Interviewer: The target is bacterial Immunity protein 22: MEIVYLIKKKMNKIKIWIGTFEGTNEEFQSYFDEDNNCLFCKDINEEEYDPDFIGIIPLFDRVLDVEFLAKETPLGAKNRTLLVEKCKEMGIYQGNAVFFYSGDTRDIVEGEIFNQLVYVGQYDL

The starting design is a 67-residue minibinder: RPYWRDPEGYELYRRARDLAVKILDAHERGEPVELSPEERRLADYLLENPGAIRGGRFLFPIIALVR

Where do they meet?

Designer: Mainly along the target's Asp52 to Pro58 and Glu72 to Ala77, where hydrophobic side chains lie beside acidic ones. All structures and outcomes here are computed, and none is confirmed by experiment.

Interviewer: What happens in the first trial, p.Arg17Phe + p.Phe58Gln?

Designer: Binder Arg17 forms a salt bridge with target Glu72, while Phe58 nestles among target residues including Phe53, Pro74 and Phe100. The pair is a large predicted loss, leaving no reliable placement. Losing either the charge or the aromatic packing could explain it.

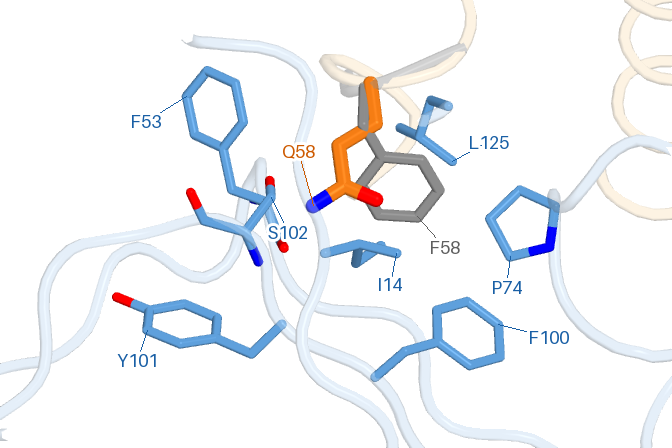
Substitution p.Phe58Gln overlaid on the earlier pose near target Phe53, Pro74 and Phe100, with the old side chain gray, the new orange and target residues blue. Dashes in these pictures mark polar contacts in a single prediction; the text counts only contacts that most of the models share.

Interviewer: And p.Arg5Leu + p.Tyr10His?

Designer: Arg5 pairs with target Asp33, and Tyr10 touches target Ile57, Pro58 and Glu72. This ranks far lower than the start. His10 keeps those partners, but Leu5 trades the salt bridge for packing against target Pro58. That trade may contribute, as may hydrogen bonds lost elsewhere.

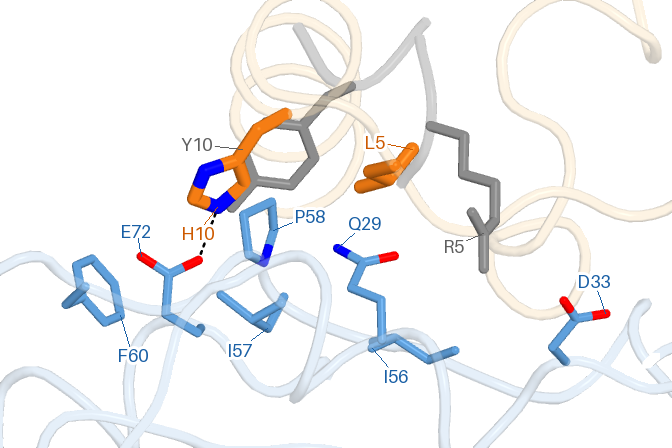
Substitutions p.Arg5Leu + p.Tyr10His with target Asp33, Ile57, Pro58 and Glu72.

Interviewer: What about p.Tyr3Trp + p.Arg57Lys?

Designer: Tyr3 hydrogen-bonds to the backbone of target Ile56, and Arg57 contacts target Asp52 and Phe53. A predicted gain makes this the best design so far. Trp3 lies across target Gly55, Ile56 and Ile57, while Lys57 keeps its neighbors without the salt bridge. The broader ring plausibly suits this hydrophobic stretch, though neither substitution is isolated.

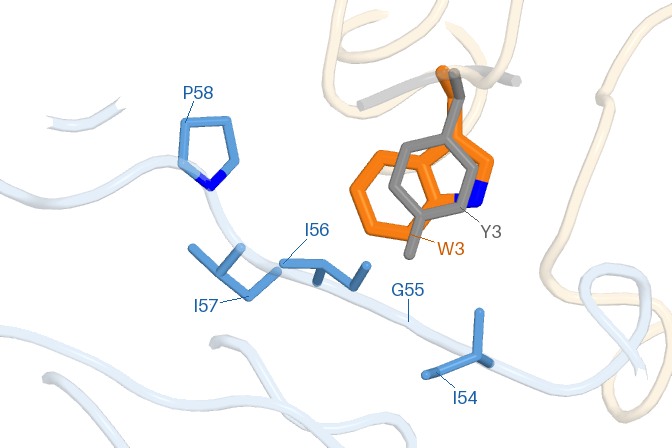
Substitution p.Tyr3Trp beside target Gly55, Ile56 and Ile57.

Interviewer: How does p.Phe58Tyr fare?

Designer: Phe58 sits in the hydrophobic patch around target Phe53. Adding a hydroxyl is computed to be favorable, and it is kept. Tyr58 still meets target Phe53, Pro74 and Phe100 but loses other packing, so the contacts do not explain the gain.

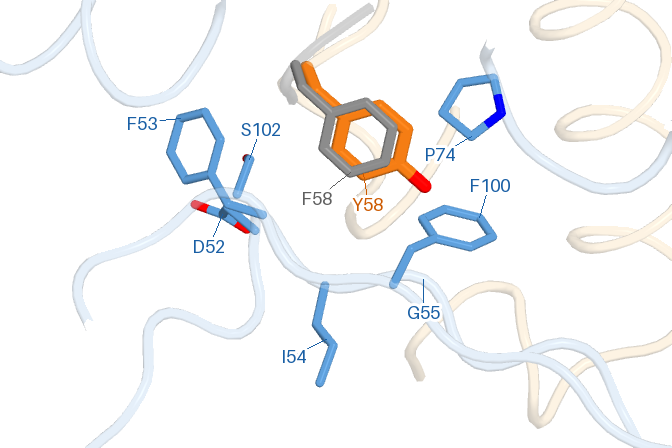
Substitution p.Phe58Tyr among target Phe53, Pro74 and Phe100.

Interviewer: And p.Gly55Lys + p.Gly56Tyr?

Designer: Gly55 grazes target Pro51 and Asp52, and Gly56 shares a backbone hydrogen bond with that aspartate. The pair is expected to hurt greatly. Lys55 rests against target Pro51, but Tyr56 loses the backbone bond, suggesting that the loop accommodates this combination poorly.

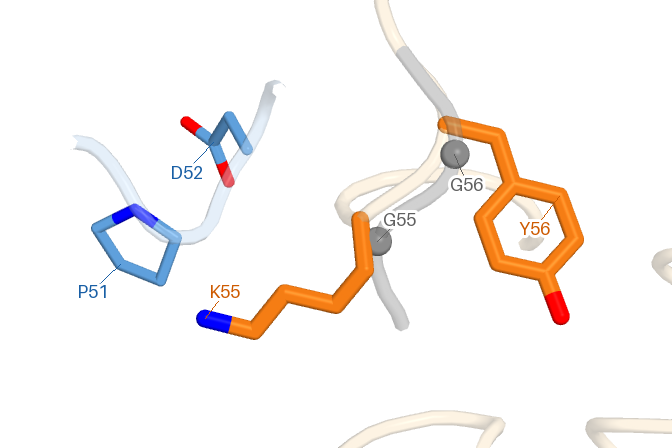
Substitutions p.Gly55Lys + p.Gly56Tyr beside target Pro51 and Asp52.

Interviewer: What comes of p.Trp3Glu + p.Arg14Ala?

Designer: Trp3 covers target Gly55 to Ile57, and Arg14 now pairs with target Glu72. The variant ranks far lower, with its position uncertain. Stripping away a ring and making the binder more negative probably suits this hydrophobic, acidic surface badly.

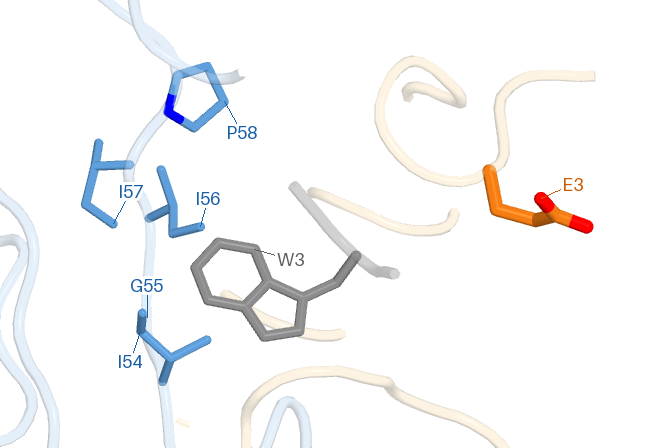
Substitution p.Trp3Glu overlaid on the earlier pose near target Gly55, Ile56 and Ile57.

Interviewer: And p.Val21Phe?

Designer: Val21 leans on target Pro74. Phenylalanine is expected to reduce affinity sharply, and no dependable arrangement emerges. The ring may be too bulky for the space valine fills.

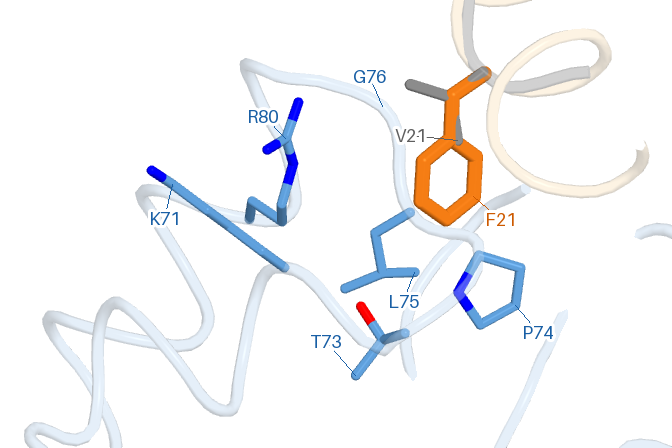
Substitution p.Val21Phe overlaid on the earlier pose near target Pro74 and Gly76.

Interviewer: What does p.Arg17Thr do?

Designer: Besides its salt bridge, Arg17 hydrogen-bonds to the target backbone at Lys71 and Glu72. Replacing it is computed to be strongly unfavorable. Thr17 makes no lasting contact, presumably because it lacks arginine's reach and charge.

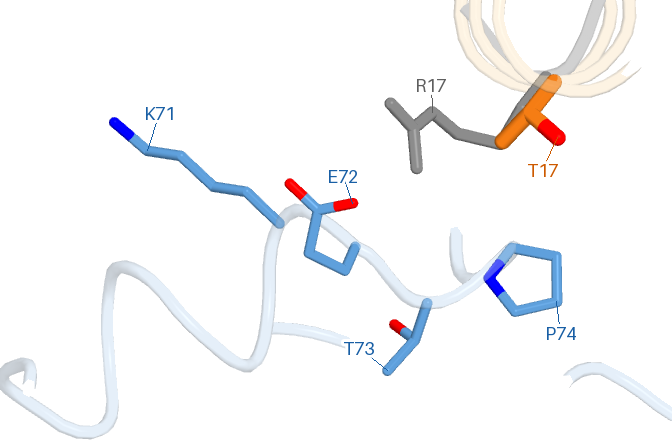
Substitution p.Arg17Thr facing target Lys71 and Glu72.

Interviewer: How about p.Glu38Asp + p.Lys57Arg?

Designer: Glu38 has no regular partner, while Lys57 contacts target Phe53 and Asp52, by now with a salt bridge too. The pair ranks lower. Asp38 remains unengaged and Arg57 makes the same contacts as lysine, leaving the cause unclear.

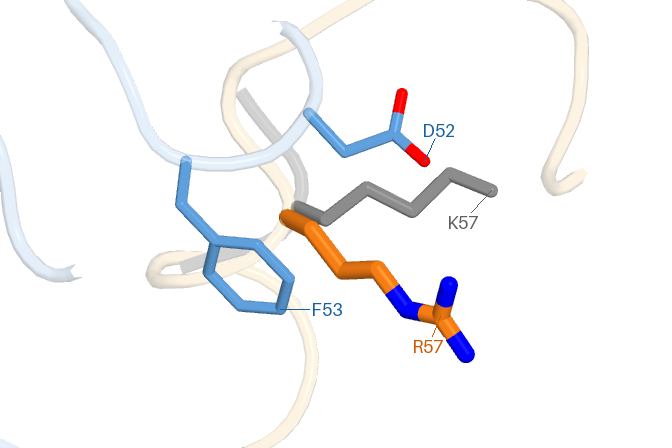
Substitution p.Lys57Arg beside target Asp52 and Phe53.

Interviewer: And p.Tyr58Ser?

Designer: Tyr58 sits against target Phe53, Pro74 and Phe100. Serine brings a large predicted loss, and the binder cannot be placed reliably. Since phenylalanine also fits here, a hydroxyl seems no substitute for the ring.

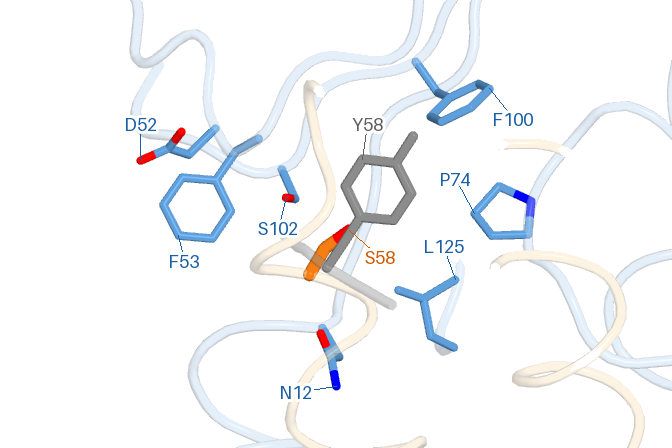
Substitution p.Tyr58Ser overlaid on the earlier pose among target Phe53, Pro74 and Phe100.

Interviewer: What about p.His27Met?

Designer: His27 has no consistent contact with the target. Methionine is expected to enhance affinity and is carried forward. It reaches target Lys8, while binder Ile23 meets target Leu6 and binder Glu28 pairs with target Lys78, although binder Arg14 loses its salt bridge. A flexible nonpolar chain may settle well along lysine's hydrocarbon stem.

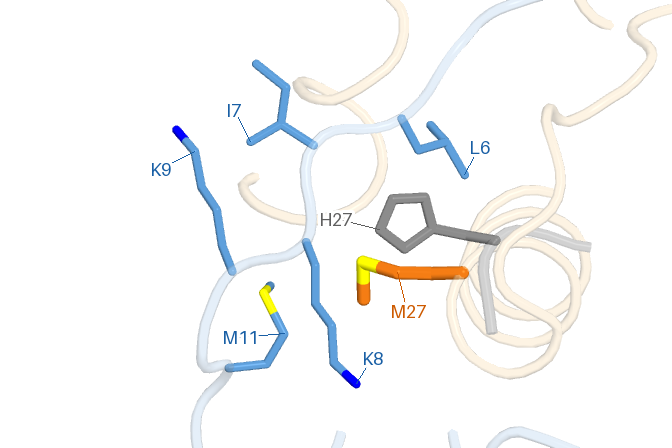
Substitution p.His27Met near target Leu6 and Lys8.

Interviewer: How does p.Leu35Met + p.Arg40Tyr compare?

Designer: Leu35 touches target Val4 and bonds backbone to backbone with target Glu2, which also forms a salt bridge with binder Arg40. The result is a predicted loss. Met35 preserves its contacts, whereas Tyr40 offers a hydrogen bond and packing in place of the salt bridge. The missing charge is a plausible cause, but it is not tested alone.

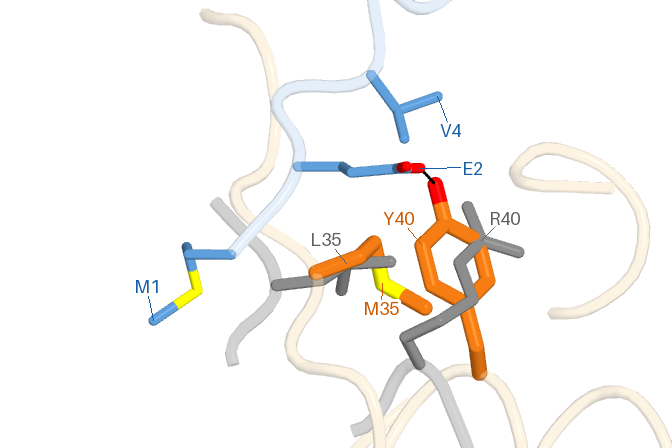
Substitutions p.Leu35Met + p.Arg40Tyr with target Met1, Glu2 and Val4.

Interviewer: And p.Glu28Asp?

Designer: Glu28 lies along target Lys78 and pairs with its charge. The ranking is about unchanged, so glutamate stays. Asp28 gives up the packing but retains the salt bridge, suggesting that length matters little here.

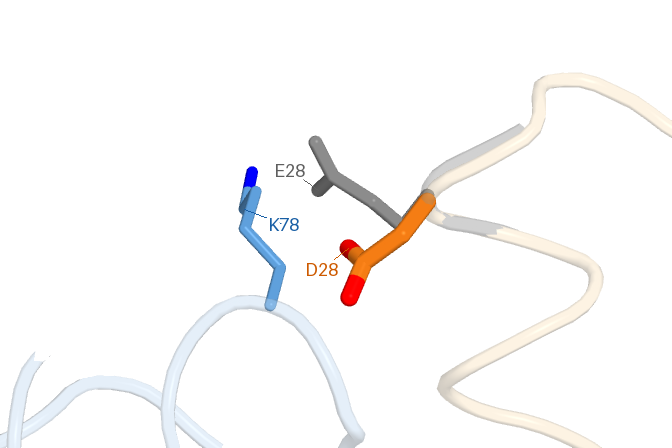
Substitution p.Glu28Asp beside target Lys78.

Interviewer: What happens with p.Leu35Gly?

Designer: Leu35 holds the binder's short strand against target Glu2 and Val4. Glycine ranks far lower. Those contacts vanish, the binder shifts, and contacts with target Ile3, Leu6 and Lys78 are lost too. Glycine's flexibility and missing side chain probably loosen the strand.

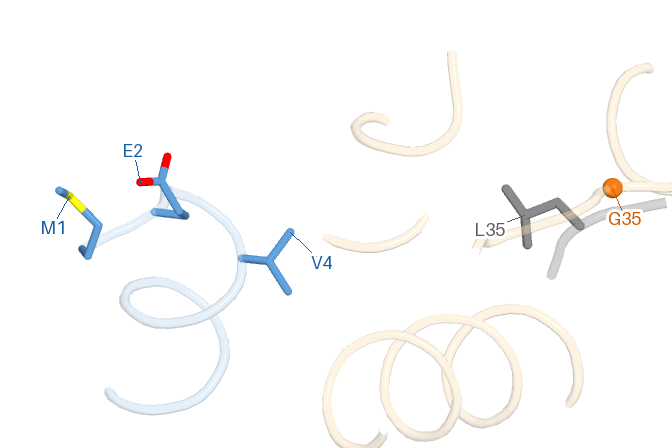
Substitution p.Leu35Gly near target Glu2 and Val4.

Interviewer: And p.Arg14Lys + p.Gly56Met?

Designer: Arg14 currently lacks a stable partner, and Gly56 bonds to the backbone of target Asp52. The pair is expected to help, and both join the best design so far. Lys14 is also unengaged, and Met56 keeps the bond that Tyr56 lost. Binder Tyr10 and Tyr13 gain packing against target Ile57, and Tyr13 bonds to the backbone of target Glu72. The benefit may be indirect and cannot be assigned to either substitution.

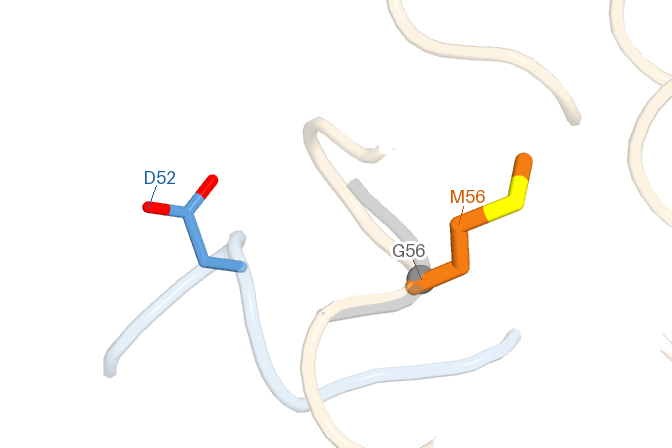
Substitution p.Gly56Met beside target Asp52.

Interviewer: What about p.Tyr10Phe?

Designer: Tyr10 rests on target Ile57 and Pro58 and hydrogen-bonds to target Glu72. The change is computed to be roughly neutral, so tyrosine remains. Phe10 keeps the packing without the bond, implying that the ring does most of the work.

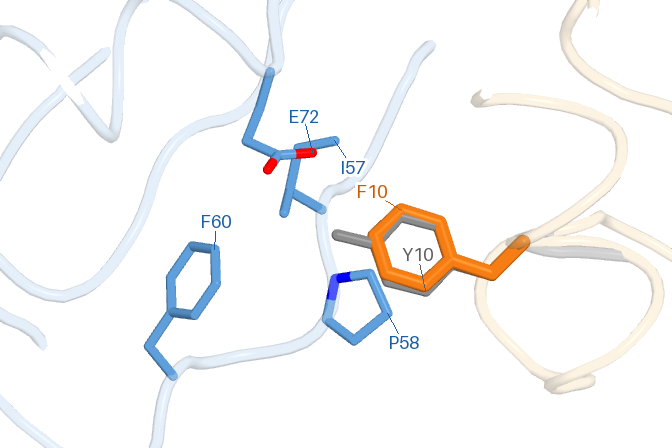
Substitution p.Tyr10Phe with target Ile57, Pro58 and Glu72.

Interviewer: Which design is best overall?

Designer: The one carrying p.Tyr3Trp + p.Arg14Lys + p.His27Met + p.Gly56Met + p.Arg57Lys + p.Phe58Tyr. It ranks far higher than the start, with a confidently predicted interface: RPWWRDPEGYELYKRARDLAVKILDAMERGEPVELSPEERRLADYLLENPGAIRGMKYLFPIIALVR

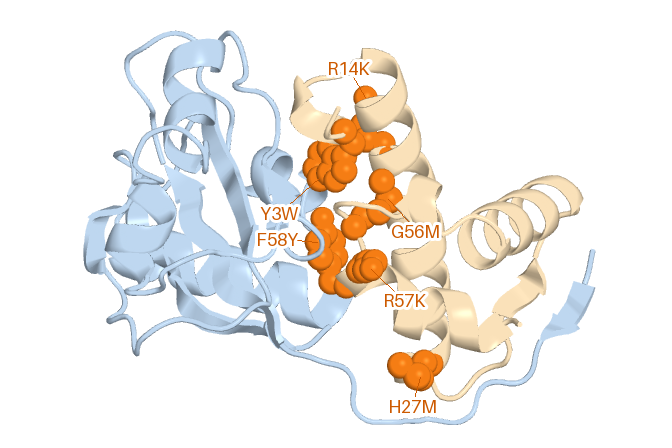
The final complex, with the target pale blue, the binder pale orange and side chains that differ from the start as orange spheres.

Interviewer: What does this target want from a binder?

Designer: The predictions favor an aromatic ring at binder position 58, preferably tyrosine, against target Phe53, Pro74 and Phe100. In the final model it also hydrogen-bonds to the backbone of target Ile54. They favor binder Arg17 reaching target Glu72, compact Val21 against target Pro74, Met27 along target Lys8, and Leu35 securing the strand beside target Glu2 and Val4.

Binder Trp3, Lys57, Arg40 and the backbone bond from position 56 to target Asp52 also look useful, though that evidence comes from paired substitutions. Binder position 10 accepts tyrosine or phenylalanine, and position 28 either acidic residue. The predictions argue against bulk at 21, glycine at 35, a short neutral side chain at 17, and removing the ring at 58.